The target is a PqqD family protein from unclassified Elusimicrobiota.

Target sequence: MAKNTDDIFNASWKPSPDIASRKVANEIVLLNVKTSDYYSMNPTAVFVWELICKNTPLSEIIKTLAAEFGADAAKVRKDVVELVKTLESQKIISRSV

Starting nanobody, numbered sequentially along the chain: QVQLVESGGGSVQAGGSLRLSCAASGYTLSLYIIGWFRQAPGKEREGVAALIPSDGSAYYADSVKGRFTVSLDNAKNTVYLQMNSLKPEDTALYYCAALLFFRRDLFDSSGVSYWGQGTQVTVSA

Co-folded model of the target and the binder:
Amino acid sequence: MAKNTDDIFNASWKPSPDIASRKVANEIVLLNVKTSDYYSMNPTAVFVWELICKNTPLSEIIKTLAAEFGADAAKVRKDVVELVKTLESQKIISRSV
Amino acid sequence: QVQLVESGGGSVQAGGSLRLSCAASGYTLSLYIIGWFRQAPGKEREGVAALIPSDGSAYYADSVKGRFTVSLDNAKNTVYLQMNSLKPEDTALYYCAALLFFRRDLFDSSGVSYWGQGTQVTVSA
């Protein structure tokens, strides 16, 4: 799969059908129902994943997070790109056809 | 960019206590989990504890449950690992890490984006 930043932003993303979100006590976790892998993530990262799954453009996600946290957009962009690459590598999301 | 600096390592007798600190900067920790990992000589690096800064949820490897506590001081952007009832088996290089996720059943490093430099903990019998 392509790894560069431009490719990530130009792609459309969909959730893997094998991934379910679950609330466990006071947190949301992701479960791969095929492999039984059980992922804990920061709730903000889960929110980003949910927006990606709804086809929200990454540029809009980054803008929202940068404004919300008063953070440098370049840092937020880097972190969002890293999250997307990680989710793809773990097969939590995939490119749309 | 996230930077992680560990401190507080040292030598202590079995049964003793140490507190490790991880000072974090470049703070987009809203997306990250802060974890502690350790690597003993000749062994693979293993997960010890994890903390979700936004809600304070904490997770521990079975080998340290009841002895180690992870906590956050938001004002100082510092995560602590309080290690009590230390055993010689706890001897290792301890790393602070920023993770995008961790796998709860494996507690491995696959989700780590940033590592600290490590701080040595040595527990004498």

All structures and binding effects described here are computed, and none has been measured.

## Trial 1

F101M with F102L is predicted to bind more strongly than the starting nanobody. In CDR3, Met101 keeps the phenylalanine's packing against target Tyr39, Thr86 and Gln90 and adds Met41 and Ile92, perhaps because a flexible chain fits this patch better. Binder Leu102 retains the backbone hydrogen bond with target Ser40. Both mutations enter the running best, though their effects cannot be separated.

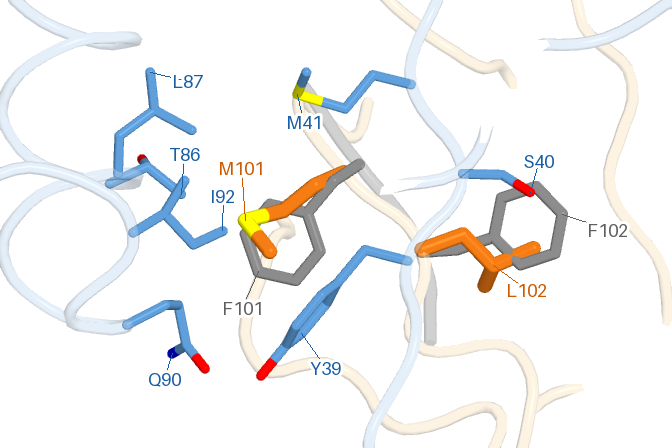
F101M and F102L, with old side chains gray, new ones orange, and target residues including Tyr39, Met41 and Ile92 blue. Each close-up shows one of several predicted models, with close polar atoms joined by dashes; the text counts only contacts that most of the models share.

## Trial 2

Introduced together, Y32V and S54N compromise predicted affinity. In CDR1, Val32 loses the tyrosine's hydrogen bond to target Asp79, and neighboring Leu31 leaves target Ala45. New hydrogen bonds from CDR2 Asn54 to target Asn42 and Thr44 apparently do not compensate.

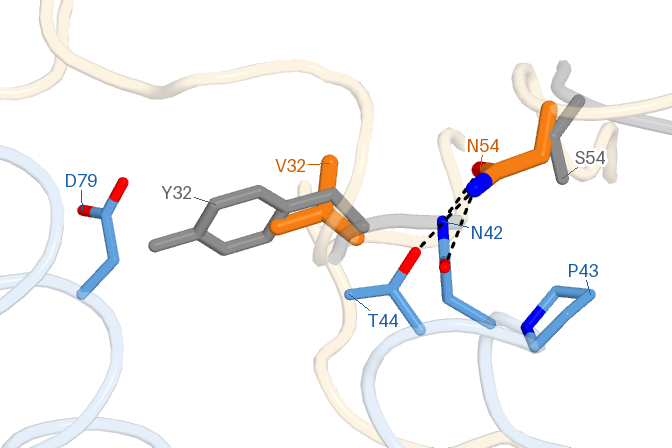
Y32V and S54N beside target Asn42, Pro43, Thr44 and Asp79.

## Trial 3

Y32F with S110N likely makes the nanobody a looser binder than the running best. Lacking a hydroxyl, binder Phe32 cannot hydrogen-bond to target Asp79, while CDR3 residue 110 only grazes target Gln90 before and after. The lost bond is a plausible cause in this loop arrangement.

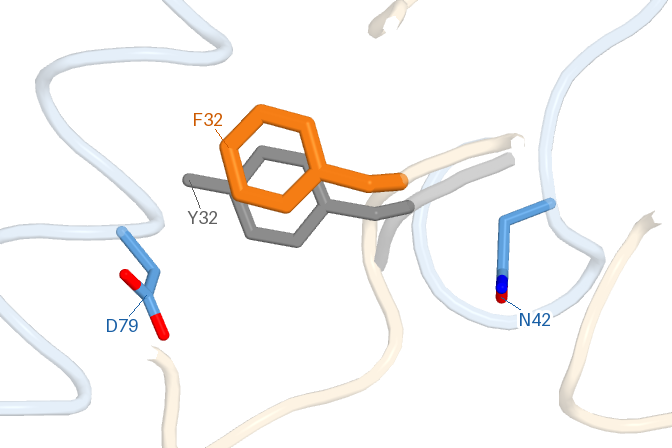
Y32F with target Asn42 and Asp79.

## Trial 4

Our model suggests that I52L, L100Y and D105N together leave target recognition about unchanged. Binder Asn105 replaces a like-charge approach to target Asp37 with a hydrogen bond, and Tyr100 gains a backbone bond with target Asn42. Lost packing may offset these gains: binder residues 52 and 100 leave target Asn42 and Thr86, respectively, and binder Leu31 leaves target Thr44 and Ala45. The mutations are not kept.

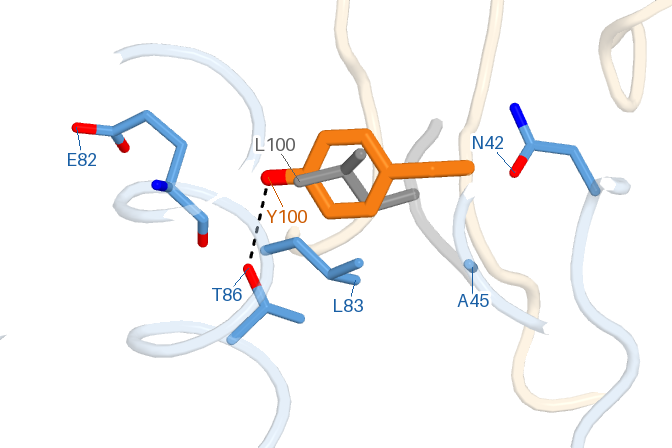
L100Y among target Asn42, Glu82, Leu83 and Thr86.

## Trial 5

The S30H/L31R variant is predicted to be a much weaker binder than the running best. Originally, the binder's Ser30 backbone bonds to target Asn42 and Thr44, and its Leu31 rests against target Thr44, Ala45 and Asp79. The larger polar replacements may crowd this site, but the variant cannot be placed reliably.

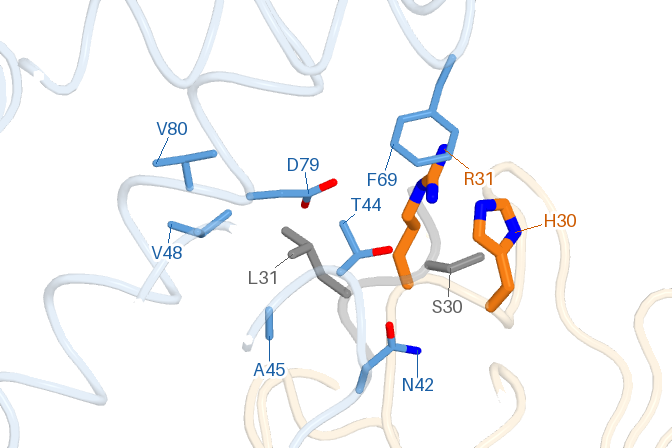
S30H and L31R overlaid on the earlier pose, near target Asn42, Thr44, Ala45 and Asp79.

## Trial 6

Against the running best, Y32L, I52T and L102F give far weaker computed binding. No dependable pose emerges. Binder Phe102 merely restores the starting residue, so suspicion falls on the loss of the hydroxyl that bonds target Asp79 and the isoleucine that packs against target Asn42.

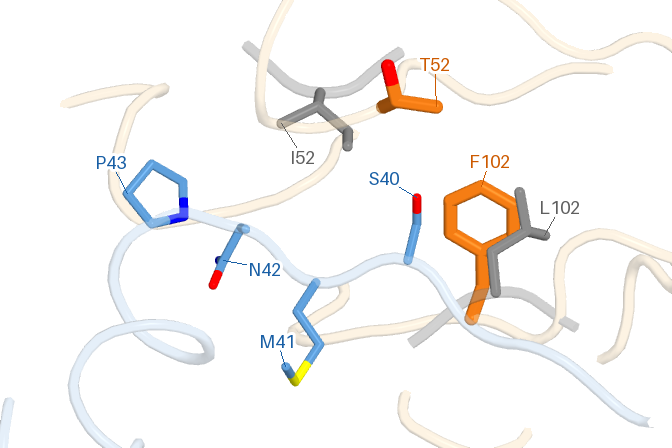
I52T and L102F with target Ser40, Met41, Asn42 and Pro43.

## Trial 7

Introducing I33V and Y59V lowers the expected affinity. Both binder side chains shrink: residue 33 loses its packing against target Met41, and CDR2 residue 59 loses its hydrogen bond and packing with target Glu27. Gains elsewhere, including binder Met101 against target Leu87, appear insufficient.

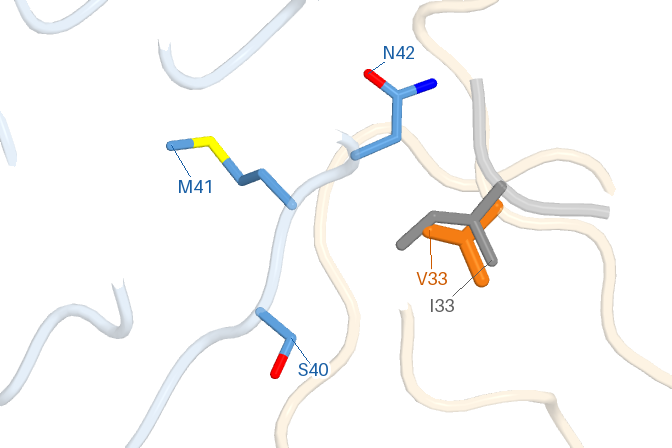
I33V beside target Ser40, Met41 and Asn42.

## Trial 8

L100E, L102N and R104Y are expected to make the binder much looser. Its placement becomes uncertain, leaving only the old contacts as clues. Binder Glu100 puts an acid where leucine lay against target Glu82 and Leu83, and Tyr104 cannot reproduce the arginine's salt bridge with target Glu27. Binder Leu102 had paired with target Ser40 through its backbone.

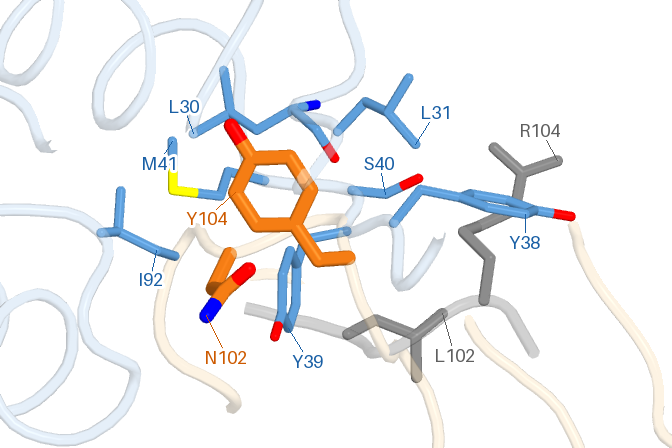
L102N and R104Y overlaid on the earlier pose, near target Tyr38, Tyr39 and Ser40.

## Trial 9

Our model suggests that Y32H with L100R severely hinders target recognition. The new contacts are unresolved. The mutations replace the partner of target Asp79 and put a charge where leucine met target Leu83, which may be costly despite the target's nearby Glu82.

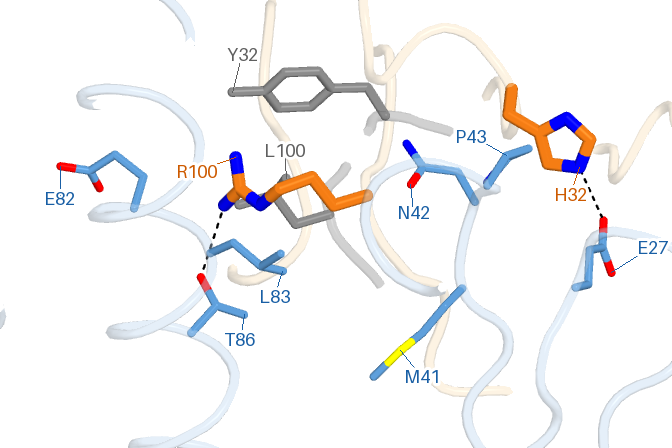
Y32H and L100R with target residues including Asn42, Glu82 and Leu83.

## Trial 10

The L29V/S30N/Y32M variant is modelled as a far weaker binder. It shortens the CDR1 leucine that touches target Leu65 and Phe69, alters a backbone partner of target Asn42, and removes the hydroxyl facing target Asp79. Without a trustworthy pose, the cause remains open.

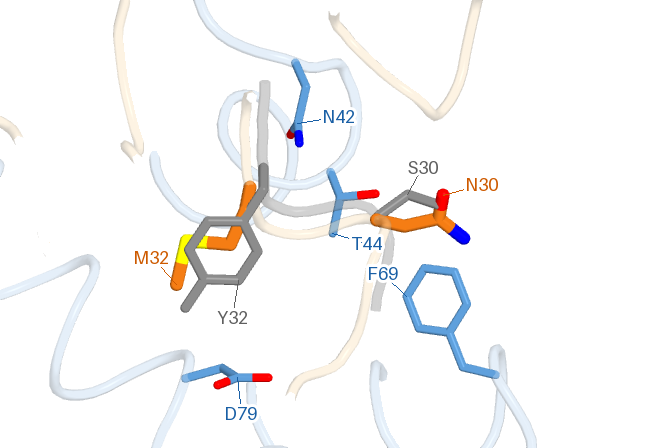
S30N and Y32M with target Asn42, Thr44, Phe69 and Asp79.

## Trial 11

S30N with D55Q is roughly equivalent to the running best in predicted binding. Binder Asn30 keeps the backbone bond to target Asn42 but not that to Thr44. In CDR2, previously marginal residue 55 now packs against target Glu27, while Ile52 leaves target Asn42. These changes may cancel, and neither mutation is retained.

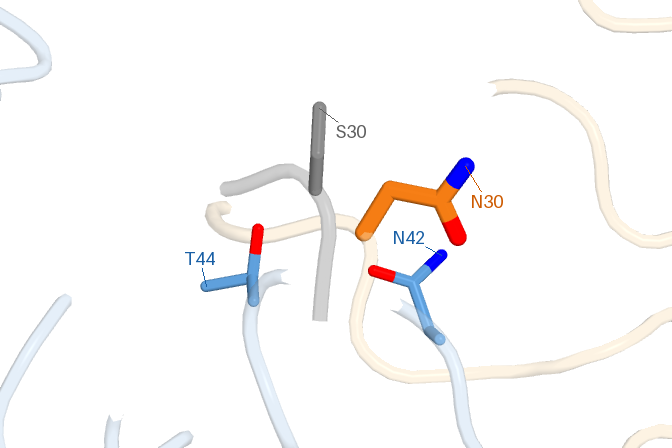
S30N beside target Asn42 and Thr44.

## Trial 12

Introduced into the binder, S30G and L102I reduce computed affinity. Ile102 preserves the backbone pairing with target Ser40, and Gly30 loses the bond to target Thr44. Trial 11 tolerates that same loss, so the contacts do not readily explain the decline. Glycine's flexibility or isoleucine's branching may contribute.

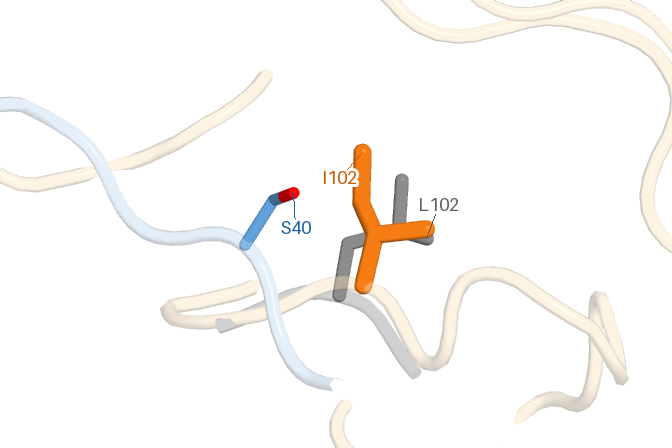
L102I beside target Ser40.

## Trial 13

Y59Q with Y114W is predicted to loosen binding. Binder Gln59 loses the tyrosine's contacts with target Glu27, and CDR3 residue 114 gives up a glancing contact with target Lys78. As in trial 7, binder Ile52 also leaves target Asn42, suggesting that Tyr59 supports CDR2 in this pose.

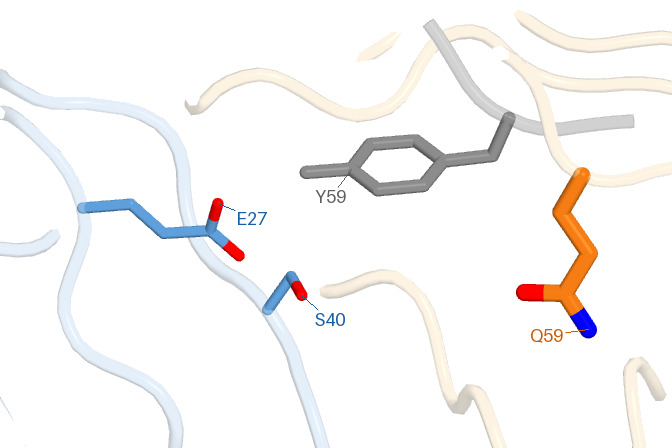
Y59Q with target Glu27 and Ser40.

## Trial 14

Our model suggests that R104Y with G111R greatly impairs recognition. Binder Tyr104 keeps the backbone bond and packing with target Tyr38, but loses the salt bridge to Glu27 and contacts with Tyr39 and Ser40. Binder residue 111, formerly skimming target Thr86, now meets target Gln90. Together with trial 8, this points to a need for arginine at 104, although neither trial isolates it.

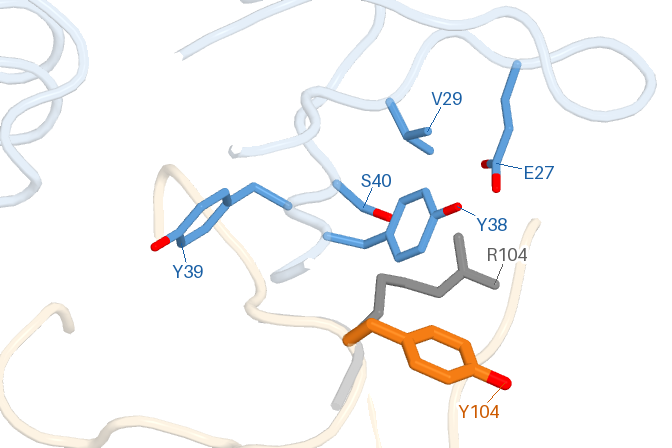
R104Y among target Glu27, Tyr38, Tyr39 and Ser40.

## Trial 15

The L31A/Y32F/Y114M variant is predicted to be a stronger binder than the running best. The pose shifts. Binder Ala31 trades the leucine's packing for a backbone bond to target Asn42, Phe32 loses its bonds to target Asn42 and Asp79, and Met114 remains peripheral. Binder Tyr27 now engages target Lys75 and Ile33 reaches target Ser40, while Tyr59 loses its bond to target Glu27.

The smaller residue 31 may permit a seating that no longer needs the hydroxyl at 32, which would explain the contrast with trial 3. All three mutations are carried forward.

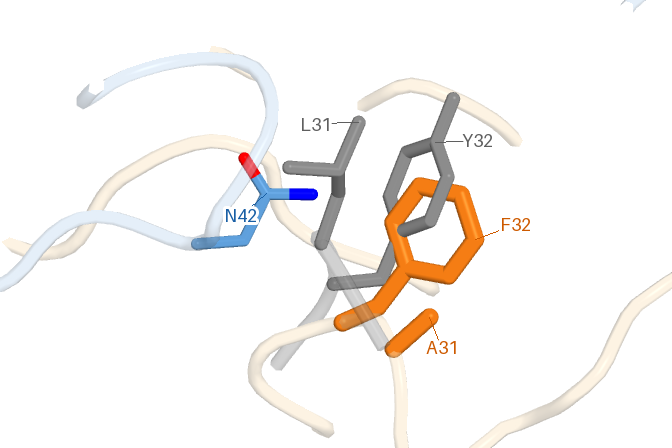
L31A and Y32F near target Asn42, with the old binder overlaid on the new pose.

## Trial 16

Against the new running best, L100N with R103Y gives far weaker predicted binding. The variant has no reliable pose. Plausible costs are the loss of binder Leu100's packing against target Asp79, Glu82 and Leu83, and of binder Arg103's salt bridge with target Asp37.

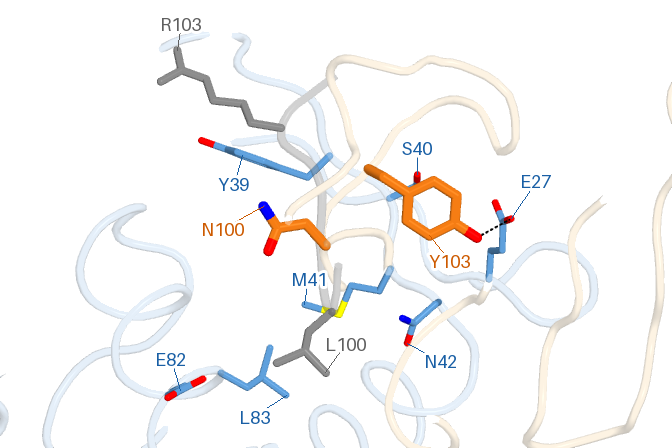
L100N and R103Y with target residues including Tyr39, Asn42 and Leu83.

## Trial 17

Introduced into CDR3, F107G and G111S improve predicted affinity. Binder Ser111 exchanges the glycine's backbone bonds to target Glu82 and Thr86 for packing against target Leu83 and Thr86. Binder Leu100, Arg104 and Ser109 gain contacts with target Thr44, Val29 and Gln90, respectively. Binder residue 107 makes no lasting target contact in either form, so any effect is probably through loop shape. Both mutations are kept.

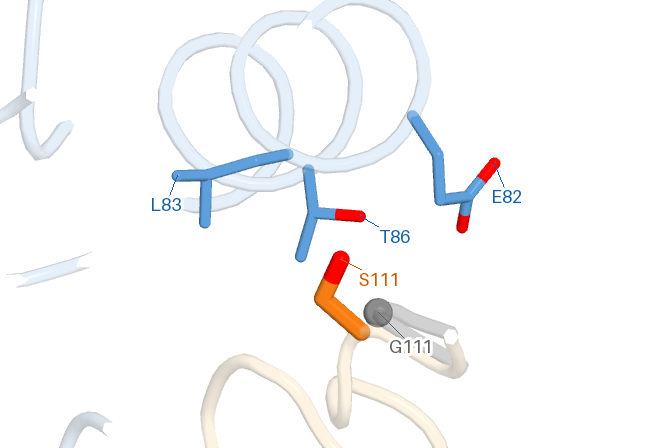
G111S beside target Glu82, Leu83 and Thr86.

## Final design

The overall best design carries L31A, Y32F, F101M, F102L, F107G, G111S and Y114M, and is predicted to bind far more strongly than the starting nanobody.

Final sequence: QVQLVESGGGSVQAGGSLRLSCAASGYTLSAFIIGWFRQAPGKEREGVAALIPSDGSAYYADSVKGRFTVSLDNAKNTVYLQMNSLKPEDTALYYCAALLMLRRDLGDSSSVSMWGQGTQVTVSA

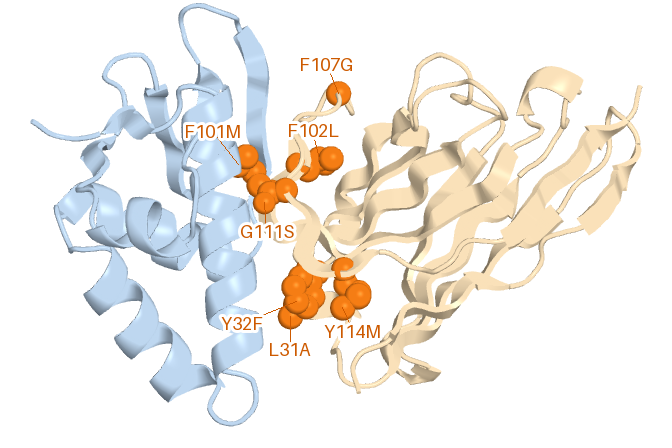
The final complex, with the target pale blue, the binder pale orange and the mutated side chains as orange spheres.

## What the predictions favor

The predictions favor a CDR3 whose backbone at 100, 102 and 104 pairs with target Asn42, Ser40 and Tyr38. Its preferred side chains are hydrophobic at 100, against target Leu83, and flexible and hydrophobic at 101, reaching target Met41, Leu87 and Ile92. Arginine suits 103, opposite target Asp37, and 104, which lies against target Val29 and Tyr38 and bonds to Ser40, although its earlier salt bridge is absent from the final complex.

Around this core, the favored binder has small residues at 31, 107 and 111, Ile33 against target Met41, and Tyr27 against target Lys75. The hydrogen bonds from binder Tyr32 and Tyr59 appear useful only in the earlier pose.

The predictions argue against charged or small polar residues at binder position 100, tyrosine in place of either arginine, and bulky polar residues at 30 and 31 together. Because every trial combines mutations, these single-position preferences remain inferences.